Designing a minibinder against a TNase-like domain

The target is a TNase-like domain-containing protein from Chitinibacteraceae, and the sequence used may be one domain of it. The site is a helical face and its neighbouring loops, mixing charged, polar and aromatic side chains.

Target sequence: MLAAGQSLQGTVVGIADGDTITLLDADRREYRLRLAFIDAPEKAQPYGNAAKQHLSDRVYRRTVDAEVVDVDRYRRGVALVRLDGEDINHAQVKAGLAWHYTRYADKQPRGDFDAYTAAQQAARDGRLGLWQQPGAEPPWDFRRNKRTAE

Starting binder, 91 residues: QSKKSLYKKAKAIALAFVEKYKPKTGNSKVFADQLINYLKYEAKRDPEVKKVLEKIADNLEKLKKSSDDFDFSNPKDISDFFDKEIKKEQQ

In silico complex, binder last:
Amino acid sequence: MLAAGQSLQGTVVGIADGDTITLLDADRREYRLRLAFIDAPEKAQPYGNAAKQHLSDRVYRRTVDAEVVDVDRYRRGVALVRLDGEDINHAQVKAGLAWHYTRYADKQPRGDFDAYTAAQQAARDGRLGLWQQPGAEPPWDFRRNKRTAE
Amino acid sequence: QSKKSLYKKAKAIALAFVEKYKPKTGNSKVFADQLINYLKYEAKRDPEVKKVLEKIADNLEKLKKSSDDFDFSNPKDISDFFDKEIKKEQQ
Repeated sequence: MLAAGQSLQGTVVGIADGDTITLLDADRREYRLRLAFIDAPEKAQPYGNAAKQHLSDRVYRRTVDAEVVDVDRYRRGVALVRLDGEDINHAQVKAGLAWHYTRYADKQPRGDFDAYTAAQQAARDGRLGLWQQPGAEPPWDFRRNKRTAE
Repeated sequence: QSKKSLYKKAKAIALAFVEKYKPKTGNSKVFADQLINYLKYEAKRDPEVKKVLEKIADNLEKLKKSSDDFDFSNPKDISDFFDKEIKKEQQ
């Protein structure tokens, strides 16, 4: 089973959305991974499909390294994902296609916290991706508001 | 005394973040969230100021919900907020 501190390597065989992938390792085990410290727009939100496509374009069918920092209640690994040394979680934020999810960043090293904060600020100031919207709604508020609207 | 000095440390932590990451344009609810969550992040990593930072973060959250005029990216507004919090702690 997945555990915090575990390192994985494998091929990305699925992209569920802008922050969720499926990894297949050399032993043919599949792992559902959520990109740590970020939150991409939901499928129903503006830029949800763009965030999914950006992640897919970068990592689909590529071999990545993943460091599991937590395991969520759905048994997904919450992971830092790297492709050839590049932090893919950070790349989603830098492109304006995910938010730095600071609410649950207590396990995020300070260097990464600072880098993701700066990437989000630069994406917003540059009006990249989701930041082209006046008053962009965070996915966590979208999920909450959708639940109460039904 | 000791409580006042902890509030001054919390103020310095908040102002350093604001100076480093403030957006080019003024009042921003996104930046307010960033600041509040940064203070919670620091609270988990610094036991000395943990309680003060958590209290400040909660009070900033309330201020964010109740006021559109407070500019979380403006160091003067942040400084004035902390000065009021420090005065509340003086009996």

Every structure and every effect on binding here is predicted by computer, not measured. All edits are in the binder, and each mutant is made from and compared with the parent, the best design so far.

Q: With proline 23 to glutamine, tyrosine 38 to phenylalanine and glutamate 42 to arginine, does predicted binding go down?

A: Yes, sharply, and the mutant finds no reliable pose. In the parent, Pro23 only grazes the target, Tyr38 packs against target Phe113, and Glu42 forms a salt bridge with target Arg110. Turning that bridge into two facing positive charges is a plausible cause, though the edits are not separated. The parent stays.

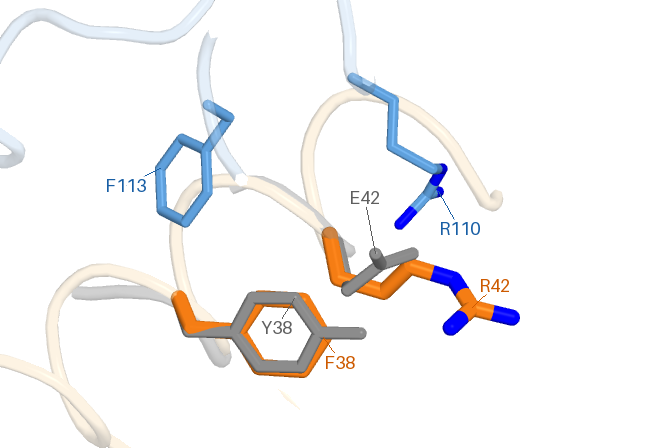
Tyrosine 38 to phenylalanine and glutamate 42 to arginine on the parent's pose near target Arg110 and Phe113, with old side chains gray, new ones orange and target residues blue. Here and below, any dashes link polar atoms that lie close in one sampled model; the description keeps to bonds found in a majority of the models.

Q: How would binding shift with arginine 45 to glutamine and serine 66 to threonine?

A: It is predicted to strengthen. Arg45 hydrogen-bonds to the backbone of target Asp106 but sits near the like-charged target Arg110. Neutral Gln45 only brushes both, so relief of repulsion may outweigh the lost bond. Position 66 has no steady contact either way. Both edits carry forward.

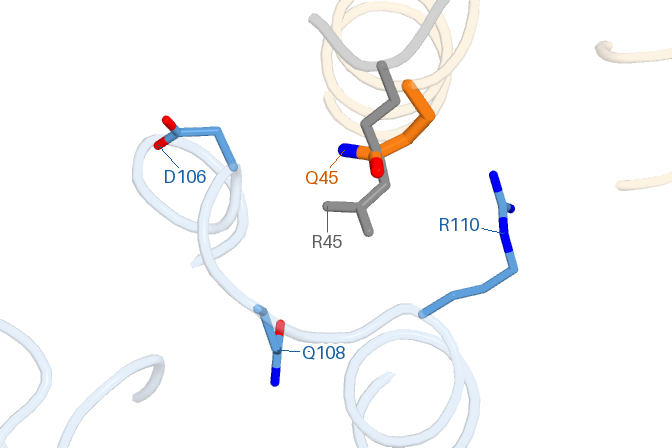
Arginine 45 to glutamine, with target Asp106, Gln108 and Arg110.

Q: Would lysine 20 to proline and proline 23 to isoleucine give a stronger or weaker binder?

A: Much weaker, by prediction, with no dependable placement. Lys20 in the first helix makes a backbone hydrogen bond to target Gln121, while Pro23 in the following loop skims target Arg124. Proline may distort the helix, and removing one may loosen the loop. Neither edit is kept.

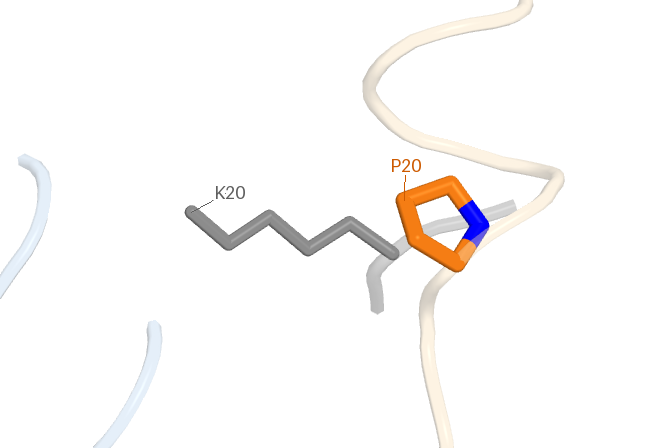
Lysine 20 to proline on the parent's pose, with no target residue close enough to draw.

Q: Does predicted binding fall after lysine 22 to arginine, tyrosine 41 to phenylalanine and glutamate 42 to aspartate?

A: Yes, steeply, and no convincing complex forms. Lys22 hardly meets the target, but Tyr41 in the second helix packs on target Ala105, Asp106, Arg110 and Phe113 and hydrogen-bonds to the backbone of Gln108 and Arg110. Phenylalanine lacks the hydroxyl for such bonds, and the shorter Asp42 may not reach target Arg110. The parent stands.

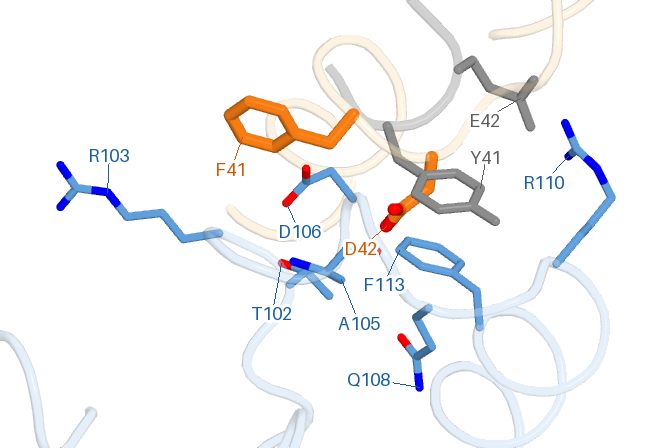
Tyrosine 41 to phenylalanine and glutamate 42 to aspartate on the parent's pose, near target Gln108, Arg110 and Phe113.

Q: What happens to binding with tyrosine 21 to histidine, valine 30 to isoleucine and serine 79 to glutamate?

A: It is expected to strengthen. His21 keeps the tyrosine's packing on target Thr117 and Ala118 but gives up Gln121. Residue 30 moves from target Trp99 to Arg124, and residue 79 has no steady contact. Binder Lys20 gains a salt bridge with target Asp114, perhaps because the smaller ring lets the helix settle differently. No edit can be credited alone, and all carry forward.

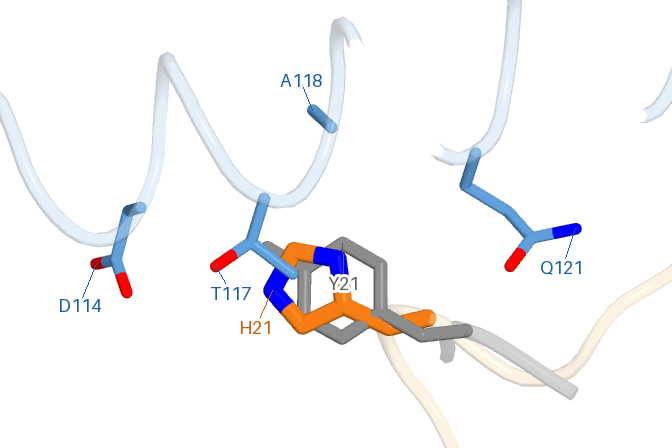
Tyrosine 21 to histidine, with target Asp114, Thr117, Ala118 and Gln121.

Q: With lysine 20 to arginine, isoleucine 30 to valine and asparagine 37 to glutamine, is the binder stronger or weaker?

A: Stronger, as modelled. Arg20 keeps the bridge to target Asp114, and the restored Val30 packs on target Trp131 as well as Arg124. Where Asn37 bonds to target Thr102, the longer Gln37 reaches the backbone of His100 and packs on Tyr101. Any of these could help, and the mutant becomes the parent.

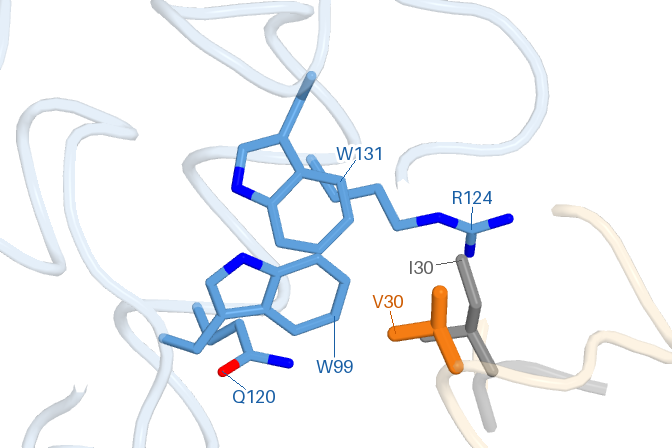
Isoleucine 30 to valine, with target Trp99, Gln120, Arg124 and Trp131.

Q: After glutamine 34 to histidine, does predicted binding go down?

A: Yes, a long way. Gln34 only grazes the target, whereas His34 packs on target Thr117 and Gln121 and hydrogen-bonds to the latter. However, binder Val30 loses target Trp131, and binder Gln37 loses its bond to the target's His100 backbone. The rigid ring seems to gain contacts at its neighbours' expense. Gln34 stays.

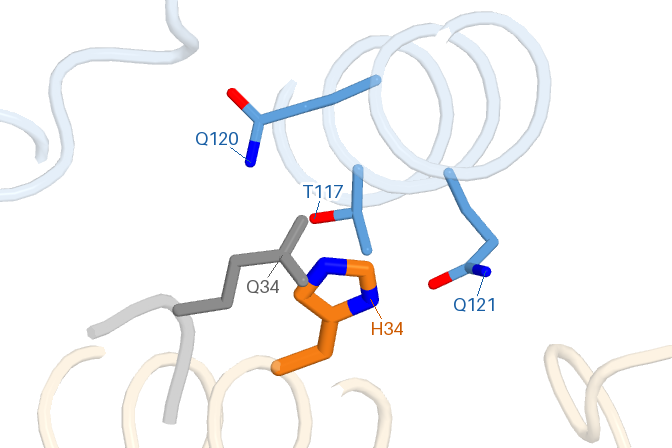
Glutamine 34 to histidine, with target Thr117, Gln120 and Gln121.

Q: How would binding shift if the binder took on aspartate 33 to glutamine?

A: The prediction is that it strengthens. Asp33 just skims target Pro138, while Gln33 packs on target Trp140, and binder Gln37 gains packing on target Thr102. A longer, uncharged side chain probably lies more comfortably against the aromatic ring. The edit is kept.

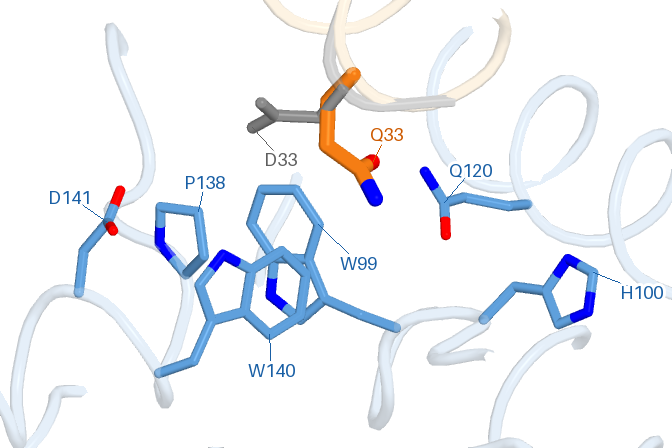
Aspartate 33 to glutamine, with target Trp99, Pro138, Trp140 and Asp141.

Q: Would you call the result of threonine 25 to glutamate stronger or weaker?

A: Stronger, by prediction. Thr25, in the loop between the first two helices, scarcely reaches the target. Glu25 forms a salt bridge with target Arg124, and binder Gln34 gains a hydrogen bond to target Gln121. These gains apparently outweigh the nearby negative charge of target Asp125 and the loss of Gln37's packing on target Thr102. Glu25 carries forward.

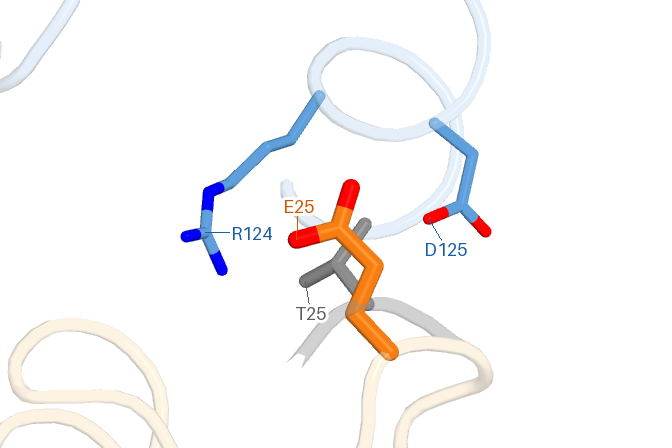
Threonine 25 to glutamate, with target Arg124 and Asp125.

Q: Does predicted binding drop with phenylalanine 17 to tyrosine, lysine 24 to glutamate and phenylalanine 31 to methionine?

A: Yes, greatly, leaving no trustworthy pose. Phe17 packs on target Thr117, while Lys24 and Phe31 lightly touch target Asp125 and Gln121, respectively. Glu24 might repel that aspartate, or changing the phenylalanines might disturb the binder's own packing. The contacts cannot decide, and the parent stays.

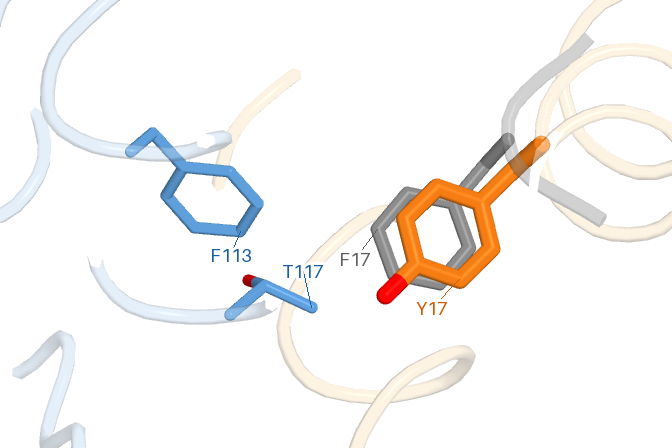
Phenylalanine 17 to tyrosine, with target Phe113 and Thr117.

Q: How would binding respond to glutamine 37 to phenylalanine?

A: It is expected to weaken greatly. Gln37 hydrogen-bonds to the backbone of target His100 and Thr102. Phe37 packs broadly on that loop and on target Phe113 but cannot make those bonds. Binder His21 and Gln34 also lose their bonds to target Gln121, and Glu25 loses its salt bridge. Extra packing seems a poor trade for polar anchoring, and Gln37 stays.

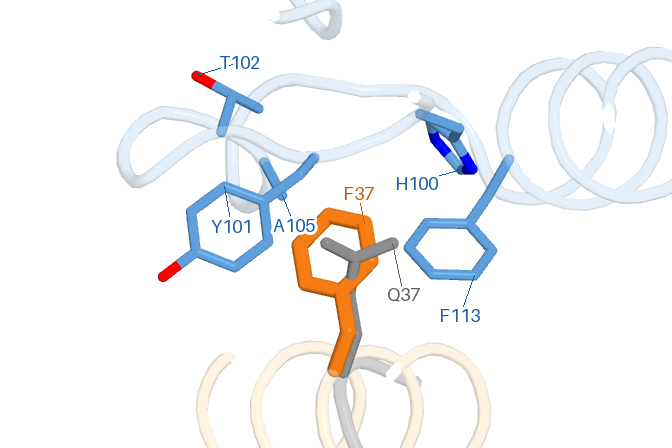
Glutamine 37 to phenylalanine, with target His100, Tyr101, Thr102, Ala105 and Phe113.

Q: Is the binder stronger or weaker after lysine 24 to phenylalanine and tyrosine 41 to phenylalanine?

A: Far weaker, as modelled. Phe24 gains packing on target Arg124. Phe41 still packs on target Arg110 and Phe113, but the tyrosine's bonds to the target backbone are gone, and binder Arg20 and His21 both lose target Asp114. The missing hydroxyl is again a suspect, though it is not tested alone. Neither edit is kept.

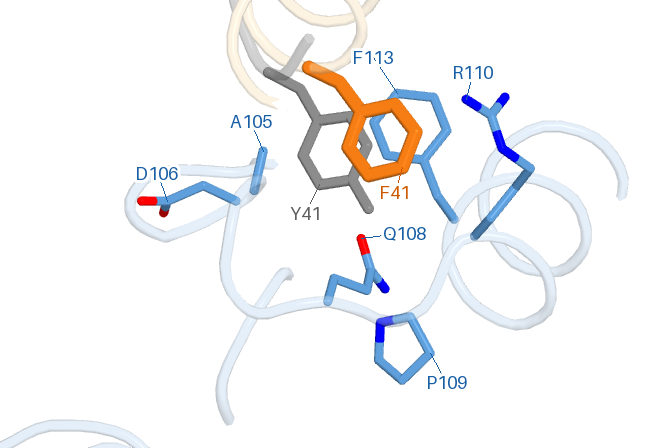
Tyrosine 41 to phenylalanine, with target Ala105, Gln108, Arg110 and Phe113.

Q: After histidine 21 to lysine, is predicted binding lower?

A: Yes, much lower, with no credible docking. In the parent, His21 hydrogen-bonds to target Asp114 and packs on it and Thr117. Lysine could in principle pair with the aspartate, so the result suggests that a ring's shape matters more here than positive charge. His21 stays.

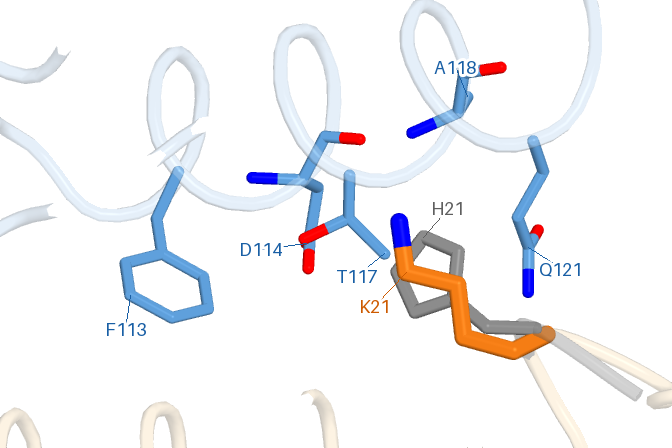
Histidine 21 to lysine on the parent's pose, near target Asp114, Thr117 and Gln121.

Q: How would binding shift with valine 30 to alanine, glutamine 34 to methionine and glutamate 79 to serine?

A: It is predicted to weaken markedly. Ala30 keeps target Arg124 but no longer reaches Trp131. Met34 packs on target Gln121 without the glutamine's hydrogen bonds to it and to the Thr117 backbone. Residue 79 still has no steady contact. Binder His21 also loses target Asp114, and Glu25 its bridge, so the damage is probably shared. The parent stands.

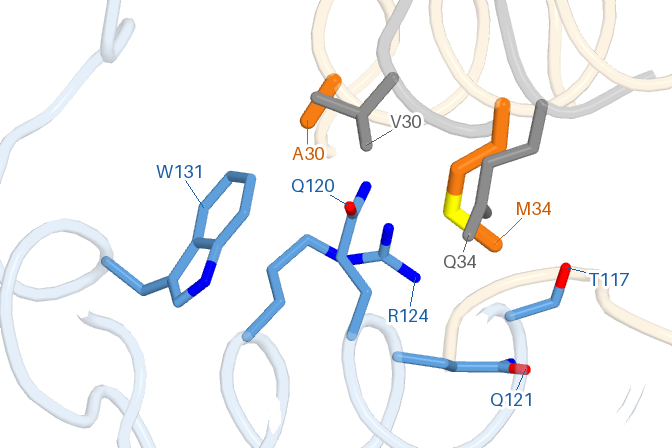
Valine 30 to alanine and glutamine 34 to methionine, with target Thr117, Gln121, Arg124 and Trp131.

Q: Would histidine 21 to asparagine, serine 28 to glutamate and glutamine 37 to isoleucine make a stronger or weaker binder?

A: A much weaker one, by prediction, in a different pose. Asn21 now meets target Arg61, Arg62 and Thr63, and Ile37 meets target Leu24, Ala26 and Arg28. Glu28 has no steady contact, whereas Ser28 hydrogen-bonds to target Arg124. Losing several polar anchors together may let the binder leave its site. None of the edits is kept.

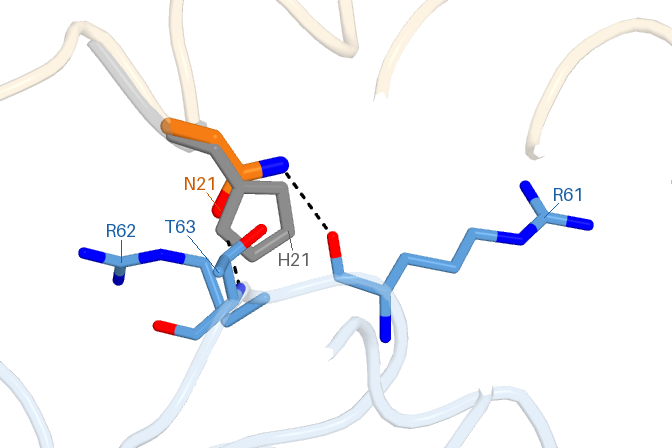
Histidine 21 to asparagine, with the parent laid onto the mutant's pose near target Arg61, Arg62 and Thr63.

Q: Does predicted binding go down with glutamine 37 to isoleucine, glutamate 42 to alanine and lysine 44 to arginine?

A: Yes, heavily, and no reliable pose emerges. Ile37 cannot replace the glutamine's bonds to the target backbone, and Ala42 cannot pair with target Arg110. Arg44 keeps the charge with which Lys44 bridges to target Asp106, so it seems the least likely cause. The parent stays.

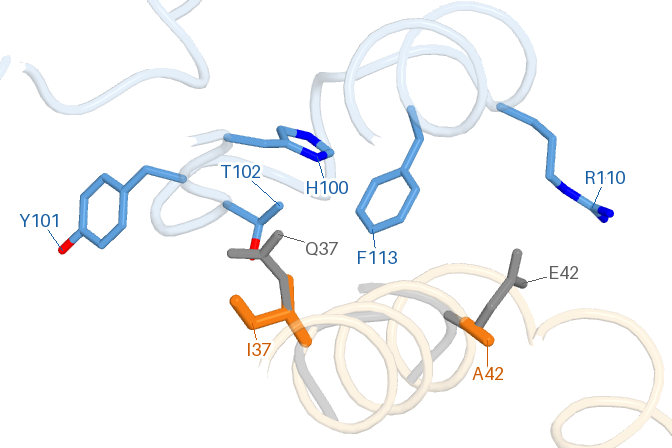
Glutamine 37 to isoleucine and glutamate 42 to alanine, with target His100, Thr102, Arg110 and Phe113.

Q: How would binding change with tyrosine 41 to lysine?

A: It is expected to weaken greatly, and the binder has no settled placement. Tyr41 packs on target Gln108, Arg110 and Phe113 while bonding to the backbone there. Lysine removes both ring and hydroxyl and brings a positive charge near target Arg110, all of which probably hurts. Tyr41 stays.

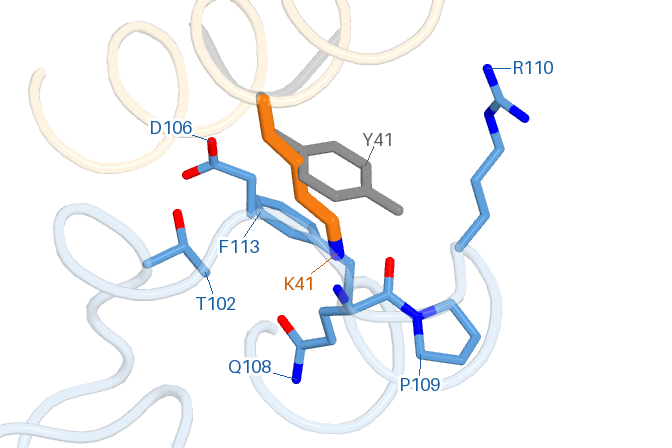
Tyrosine 41 to lysine on the parent's pose, near target Gln108, Arg110 and Phe113.

Q: With histidine 21 to asparagine, serine 28 to tryptophan and phenylalanine 31 to glutamine, is the result stronger or weaker?

A: Far weaker, as computed. Asn21 loses target Asp114 and only brushes Thr117 and Gln121. Trp28 loses the serine's bond to target Arg124, and residue 31 remains marginal. Binder Gln33 gains contacts, but Arg20 and Glu25 lose their salt bridges, suggesting a looser hold on the target's helical face. The parent stands.

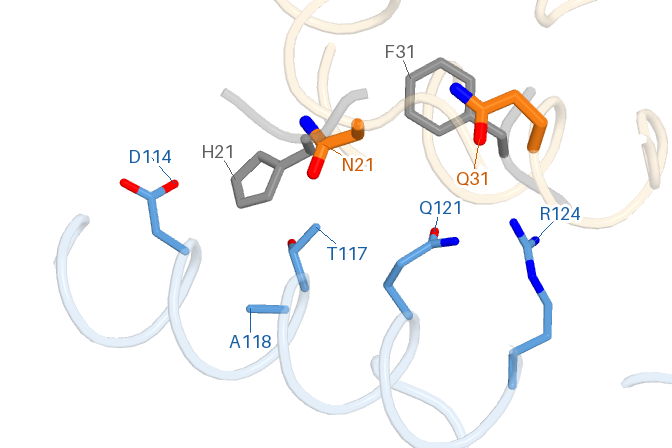
Histidine 21 to asparagine and phenylalanine 31 to glutamine, with target Asp114, Thr117, Gln121 and Arg124.

The best design is the mutant that introduces Glu25. It also differs from the start by Arg20, His21, Gln33, Gln37, Gln45, Thr66 and Glu79. It is predicted to bind far better than the starting binder, with a confidently modelled interface.

Final sequence: QSKKSLYKKAKAIALAFVERHKPKEGNSKVFAQQLIQYLKYEAKQDPEVKKVLEKIADNLEKLKKTSDDFDFSNPKDIEDFFDKEIKKEQQ

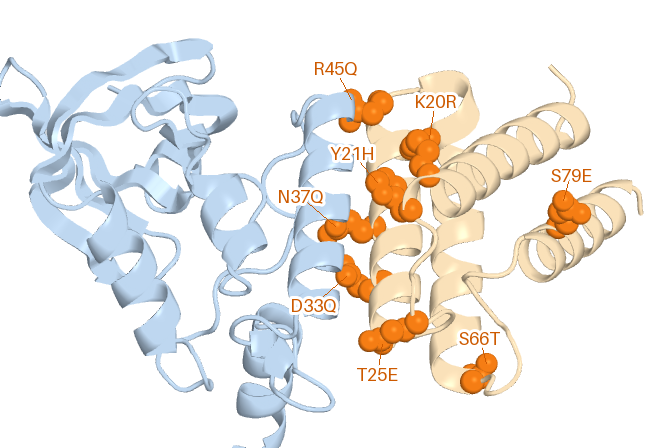
The final complex, with the target pale blue, the binder pale orange and side chains that differ from the start as orange spheres.

The predictions favor a binder that matches this target's charges: Arg20 facing target Asp114, Glu25 facing target Arg124, Glu42 facing target Arg110 and Lys44 facing target Asp106, with a neutral residue at binder position 45. They favor binder Tyr41, whose ring packs while its hydroxyl probably grips the target backbone, and the compact polar ring of binder His21 against target Asp114 and Thr117.

Along the binder's second helix they favor glutamines: Gln33 lying on target Trp140, Gln34 bonding to target Thr117 and Gln121, and Gln37 bonding to the backbone of target His100 and Thr102. Binder Phe17, Val30 and Tyr38 supply packing on target Thr117, Trp131 and Phe113, respectively, and binder Ser28 bonds to target Arg124.

The single edits argue against lysine at binder positions 21 and 41, histidine at 34 and phenylalanine at 37. The combined edits suggest, less firmly, avoiding proline within the first helix, positive charge beside target Arg110, and hydrophobic replacements for side chains that make hydrogen bonds.